Q: The target is succinate--CoA ligase [ADP-forming] subunit alpha 1 from Archaeoglobus fulgidus.

Target sequence: MMDVAILVDENTRVIVQGITGFQGSFQAKRMLDYGTKVVGGVTPGKGGSEVHGIPVYNTVEEAVAETNADTSIIYVPARFATDAIFEAFDAGLRLVVCVTEGIPLYDEMLIHRKLREVKSMLLGPNCPGVISPGRSKVGLLPDRSFTQGNLGVVSRSGTLTYQICENLTKAGIGQSTVVGIGGDPMPGLTFVDVLKMFEEDEETKAVLLVGEIGGTAEEKAAEFIKQMSKPVVAFIAGRTAPPGKRMGHAGAIIEGSTGTAEAKMAALRDAGARVAETLLDVVKEVRRVLE

Starting minibinder: SYDKNLSDEEIKKLVEEIIASMREQLETGNTGDIELIEKNAKKEKDLQDIAEDRNDTEIKNFMYKEFMKLEDEFIGAEGFGEWLFIFLKLV

A model of the two together, with the target as the first chain:
């Protein structure tokens, strides 16, 4: 019996919503070059065209009917993203990955209400996507920074996911699946959702959780970690940079006393996670739980 | 914004100038200068929009290839991942 990575694997069939725009075209090419089965694209009014040999359809429903896609990735601007997500849900896709930043909070609330009514999973919005190294990439993560292995990674930090996984790969620590859940206040898939998947995944032997200051997502994850059989290493990214150095979802820093790095680290330690104090310590702590 | 009547040769030269600016930023380790990332991303996107409006596959392919060369040069360098993530979200 073969082990199955979480969320995406070599059998995942992907359509790209917004494929004819530069970013959609660019990222479709990168996913194709990685070996992802990019089987179609969607841009209203451009059905019948091709992008990098990928057929383009006018609607998600049409694309799914023609290609048997089970996954969508969305590269449309924020003002169109909510409708693109709803279209993907209505077509019954298993996984919808939305990298788009800047979706209004009201729209995120509507999306979350809709998620209660559909079977689709949403990764993001405002996320780097997901990669199961050696199998499939659905997102914008650089493929050379990852190698196949048994460490599951779930990260809320879009900017640090690449650097941390590059360090792990250089140290000979491969990953089963690397999941960027995004930095928005109302993500689709949460830490808990992904941790549950890793707990059940036969390939995953340990999990790295990369959190950030702000919100309560890591504290909620800590409650689930208490009951996990697989070891968890955690790292909390954060810190307000001086003006002009803010990255990702800097709004998470404004909450100050709630969601502090120290509060999150304490909750994770209490739950039994090994908490790396610095970025450099991440590799050390992961090696300890895998050896 | 750029003149919409730029020739392909002029667009390619402007792309090379943007790539050179990004290379300098990466070579000097100035990867936290978000304003510079945003400035170059806007220039790149404006040229992309011109190429898209014209259905100019040659320019689209040129821009893709030039960026991939830059990525290949700096993959694994300290700070590149953060720079790349910000840039790719903006274009």

Every structure and every verdict on binding here comes from computation, not from experiment.

How does the binder mutant E82→P/L88→F fare?

A: It ranks lower than the starting design. Both positions lie in the binder's fourth helix, which proline could disturb, but neither design has a reliable placement on the target, so the cause is unknown. The starting sequence remains the working design.

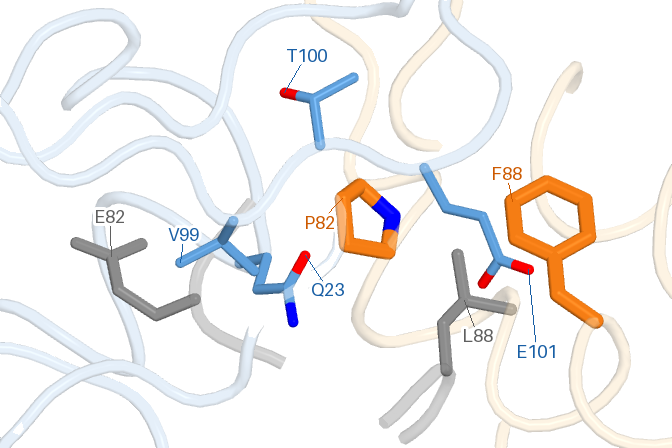
E82→P/L88→F near target Q23, V99, T100 and E101, with the old binder laid onto the new pose, old side chains in gray, new ones in orange and target residues in blue. These views use one predicted model apiece and draw its polar contacts as dashes; the text follows the consensus of the predictions, so the two can differ.

Q: What about L84→M, in the same helix?

A: The calculation disfavors it. Methionine is still hydrophobic, though more flexible than leucine. The binding mode stays uncertain, so contacts offer no explanation, and L84 stays.

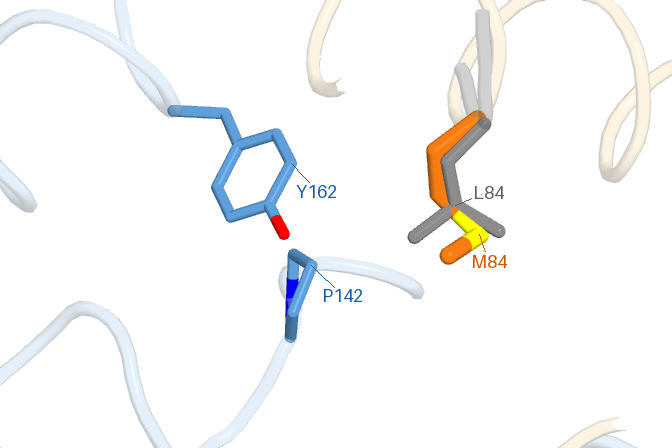
L84→M with target P142 and Y162.

Q: And K89→H?

A: Predicted affinity is lower. A long, positive side chain in the fourth helix becomes a shorter, mostly neutral ring, again without a trustworthy model of the complex. It is not kept.

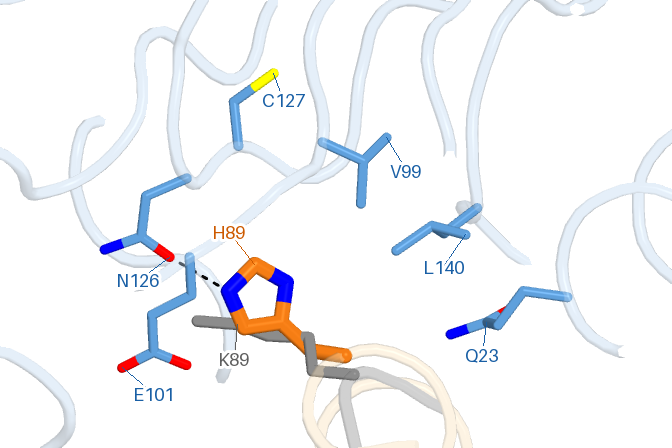
K89→H with target Q23, E101, N126 and L140.

Q: What does K89→L do?

A: This mutant also ranks lower and is dropped. Both replacements give up lysine's charge, which may matter, but there is no dependable pose to check that against.

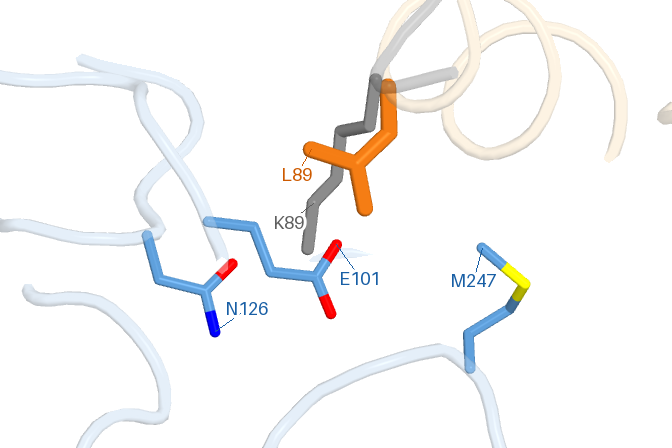
K89→L with target E101, N126 and M247.

Q: How does E71→M/F85→L compare?

A: It is disfavored. The third helix loses an acid and the fourth an aromatic ring. With the docking unresolved and the mutations made together, neither can be singled out, and neither is retained.

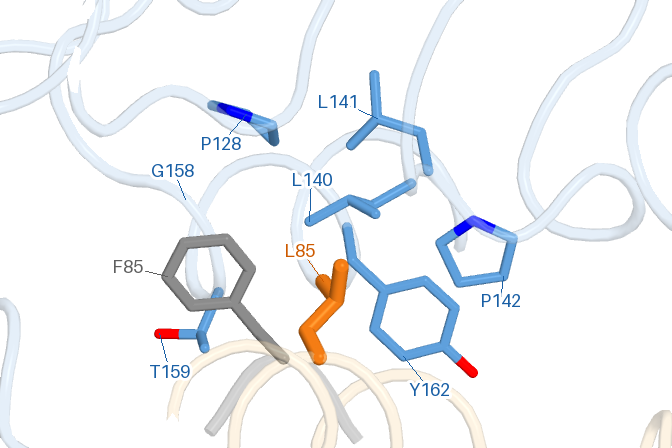
F85→L with target P128, L140, T159 and Y162.

Q: What happens with E78→M?

A: It ranks below the starting design, which stays in place. The mutation puts a hydrophobic side chain in the loop before the fourth helix, and the binder still has no convincing position on the target.

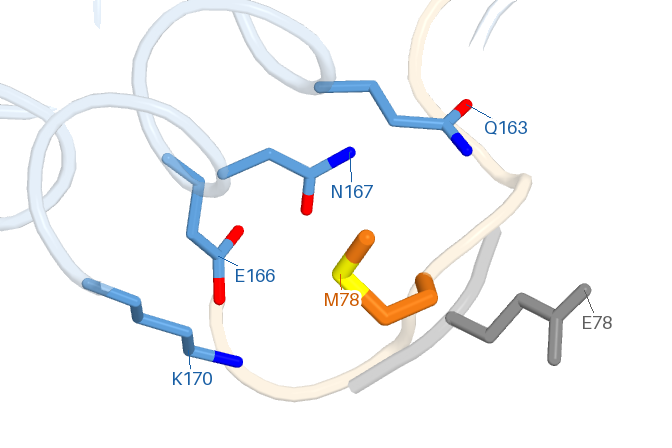
E78→M with target Q163, E166, N167 and K170.

Q: And Q48→W/L88→D?

A: Predicted affinity is much higher, and this becomes the working design. A defined pose now appears. In the binder's second helix, W48 lies against target T20, G21, F22 and S25, where its broad ring can cover far more surface than glutamine. Binder D88 forms a hydrogen bond with target Q27 and a salt bridge with R30, while resting against L140. Either mutation could be responsible, since they arrive together.

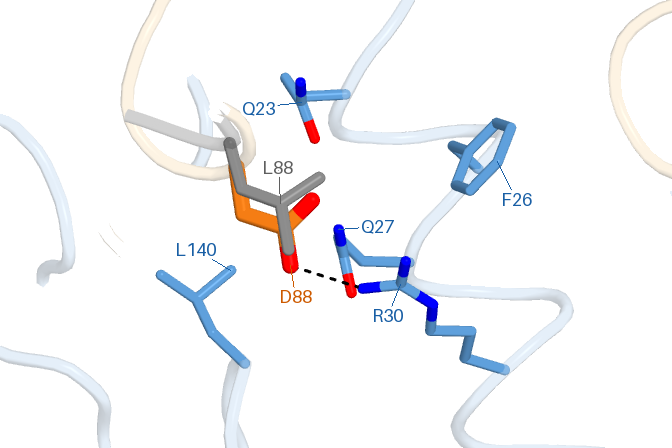
L88→D with target Q23, Q27, R30 and L140.

Q: What is the effect of M68→D?

A: The calculation disfavors it, so M68 stays. From the third helix, this methionine leans on target F26 and R30. Aspartate pairs with the charge of R30 but leaves F26. Binder W48 gains a hydrogen bond to the backbone of target T20, while binder E44 loses target F22 and binder Y64 loses its bond to target D33. The salt bridge seems a poor trade for nonpolar coverage.

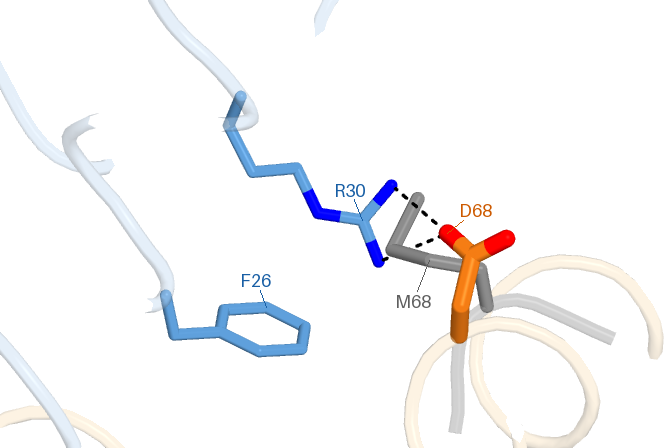
M68→D with target F26 and R30.

Q: How about F87→L/D88→E?

A: It ranks far lower and is discarded. Binder F87 only grazes target F22 and Q23, and leucine grazes just Q23. The longer acid at 88 keeps the contacts with target Q27 and L140 and meets Q23, but loses the R30 salt bridge. Binder W48 again bonds to the target T20 backbone. These modest shifts do not clearly account for so large a drop, or show which mutation causes it.

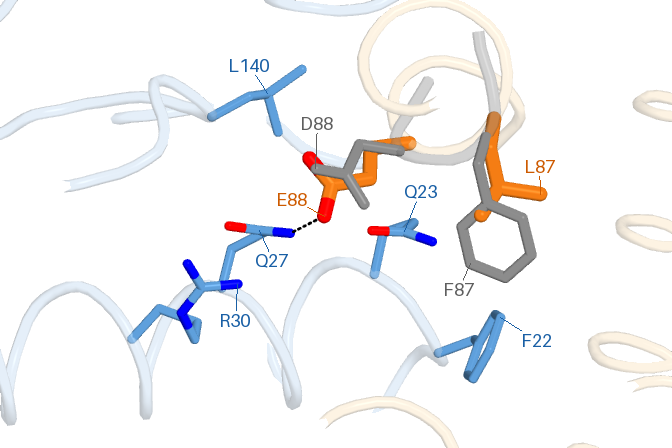
F87→L/D88→E with target F22, Q23, Q27, R30 and L140.

Q: What does E71→Y give?

A: Lower predicted affinity, so E71 is retained. This third-helix glutamate forms a salt bridge with target R30. Tyrosine instead rests against R30 and P142 and hydrogen bonds to target D143, and the pose moves. An opposite charge appears to suit the arginine better than a bulky ring does.

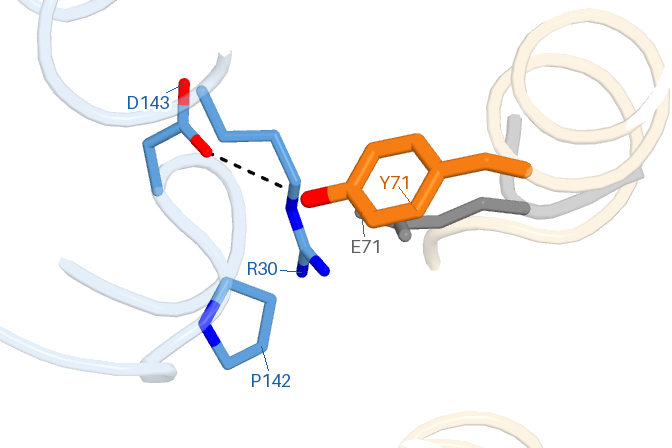
E71→Y with target R30, P142 and D143.

Q: And Y64→I?

A: It is favored by the calculation and joins the working design. In the third helix, tyrosine lies along target F26 and K29 and hydrogen bonds to D33. Isoleucine gives up that bond and nestles against target S25 and F26 as the binder repositions. Binder F67 now reaches target F22, the backbone of binder M68 bonds to target R30, and binder W48 bonds to the target T20 backbone, although binder D88 loses its bridge to R30. A compact hydrophobic side chain may let the helix seat better.

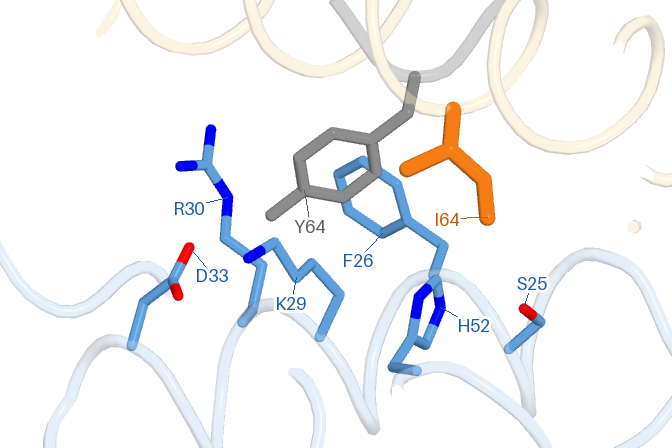
Y64→I with target S25, F26, K29, R30 and D33.

Q: How does M68→K/G76→D fare?

A: It ranks much lower, and neither mutation is kept. Methionine contacts target F26, K29 and R30, whereas lysine hardly reaches F26 and brings positive charge toward a basic patch. In the binder's loop, the G76 backbone bonds to target K170, while aspartate sits close to the like charge of target E166. Binder I64 also loses target S25, and binder D72 its salt bridge with target R30. Small gains at binder F87 and D88 evidently do not compensate. Either mutation could be costly.

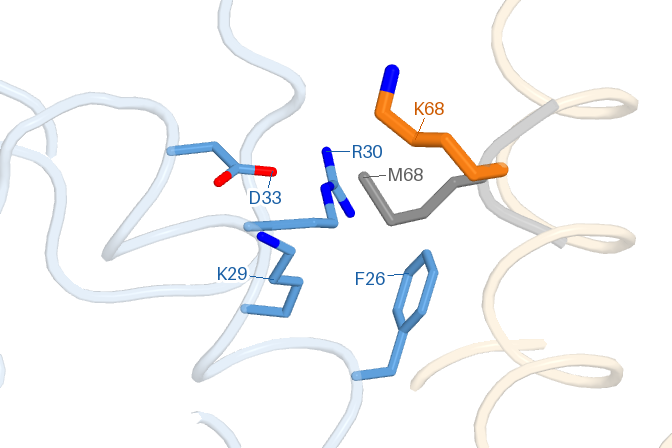
M68→K with target F26, K29, R30 and D33.

Q: What about I64→Q?

A: The calculation strongly disfavors it, and I64 stays. Glutamine still touches target S25 and F26, and adds hydrogen bonds to S25 and the F22 backbone, so the contacts alone do not explain the result. Burying an amide may cost more in lost water interactions than those bonds repay. That would fit isoleucine outranking both glutamine and the larger, hydroxyl-bearing tyrosine.

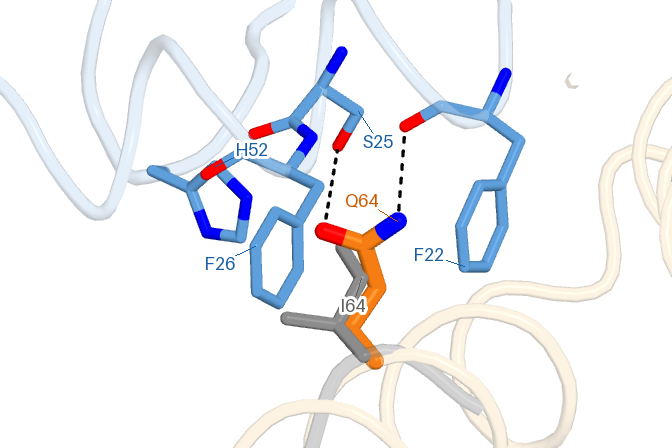
I64→Q with target F22, S25, F26 and H52.

Q: And E52→T?

A: Predicted affinity is far lower, so the mutation is rejected. Binder E52, one helical turn from W48, forms a salt bridge with K46 in a target loop. Threonine is short and neutral and makes no lasting contact with the target. The size of the loss suggests that this charge pair helps anchor the second helix.

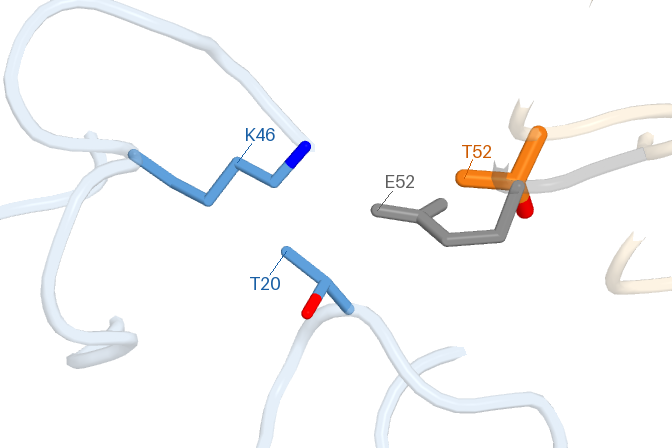
E52→T with target T20 and K46.

Q: What happens with D88→L?

A: It ranks higher and is carried into the working design, restoring the original leucine. Both residues touch target Q23 and L140 and bond to Q23 through the backbone. With the R30 salt bridge already gone, a nonpolar side chain probably suits the neighborhood of L140 better. Binder G81 also gains a backbone hydrogen bond to target Y162, while binder V91 leaves target Q23. This suggests that W48 drove the earlier gain from Q48→W/L88→D, though the intervening change at 64 leaves some doubt.

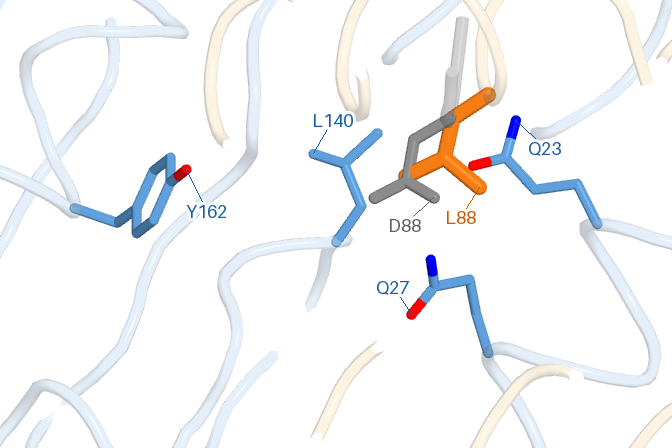
D88→L with target Q23, Q27, L140 and Y162.

Q: How does M68→D/E78→K compare?

A: It is heavily disfavored and is not adopted. Aspartate again swaps methionine's broad contact, here with target F26, K29 and R30, for a salt bridge to R30. Neither residue at binder position 78 engages the target consistently. The pose changes, binder E71 leaves target F26, and binder G81 loses its bond to target Y162. M68→D also ranks lower on its own, making it the likelier cause, but K78 may contribute.

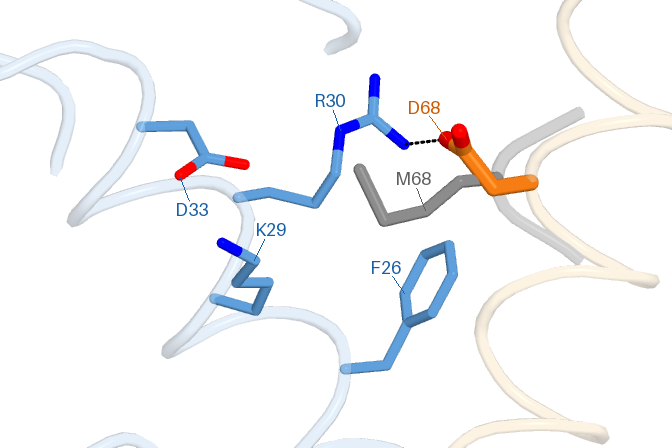
M68→D with target F26, K29, R30 and D33.

Q: And G76→S?

A: The ranking is essentially unchanged, and the working design keeps G76. In this comparison the loop glycine just brushes target Q163 and E166. Serine hydrogen bonds to E166, and the backbone of binder D72 gains a bond to target R144. Such bonds may add little where water can serve equally well.

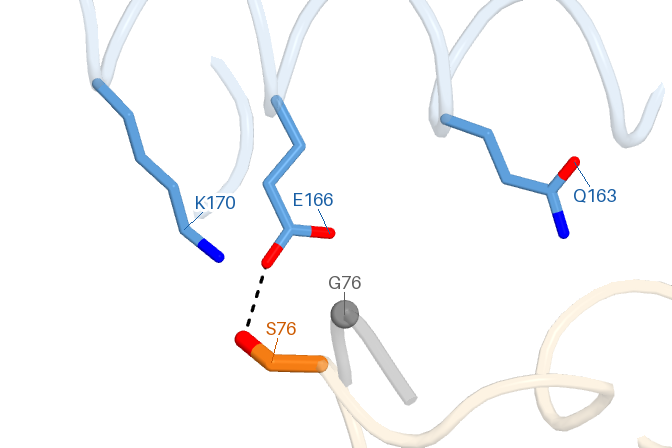
G76→S with target Q163, E166 and K170.

Q: Which design ranks highest overall?

A: The starting sequence with Q48→W/Y64→I, position 88 having returned to leucine. Its predicted affinity is far higher than at the start, and its interface is modelled with confidence.

Final minibinder: SYDKNLSDEEIKKLVEEIIASMREQLETGNTGDIELIEKNAKKEKDLWDIAEDRNDTEIKNFMIKEFMKLEDEFIGAEGFGEWLFIFLKLV

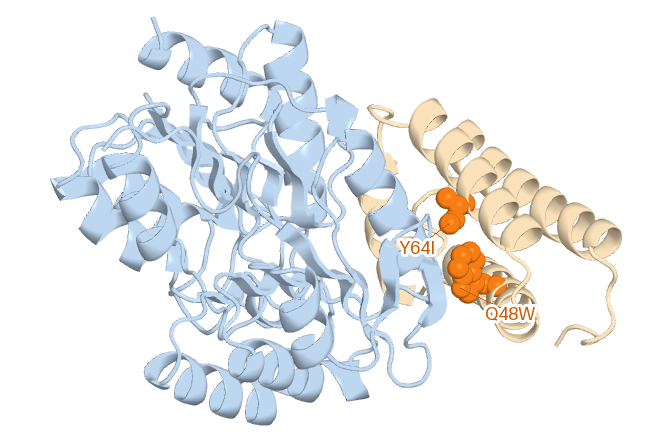
The whole final complex, with the target in pale blue, the binder in pale orange and side chains that differ from the start as orange spheres.

Q: What does this target want from a binder?

A: The predictions favor nonpolar coverage of the target surface around F22, S25 and F26. On the binder, that means a large aromatic at 48, where tryptophan also bonds to the target T20 backbone, a compact hydrophobic residue at 64, and a long uncharged one such as methionine at 68, with F67 alongside. Leucine is preferred to aspartate at 88, beside target Q23 and L140, once I64 is present.

Around this core, the predictions favor acids facing the target's basic residues: binder E52 with target K46, and binder E71 with target R30. The final model also pairs binder D72 with target R30 and R144, and binder K89 with target E101. It places binder I75 against target P142 and R144, binder F80 against target Y162, and binder F85 against target P128, L140, G158 and T159. The separate contributions of these contacts are less certain.

The calculation argues against charge at binder position 68, glutamine or tyrosine at 64, and removing the acids at 52 or 71. Position 76 tolerates serine, but an acid there risks repulsion from target E166. In these models, an added hydrogen bond or salt bridge does not make up for weakening the hydrophobic core of the interface.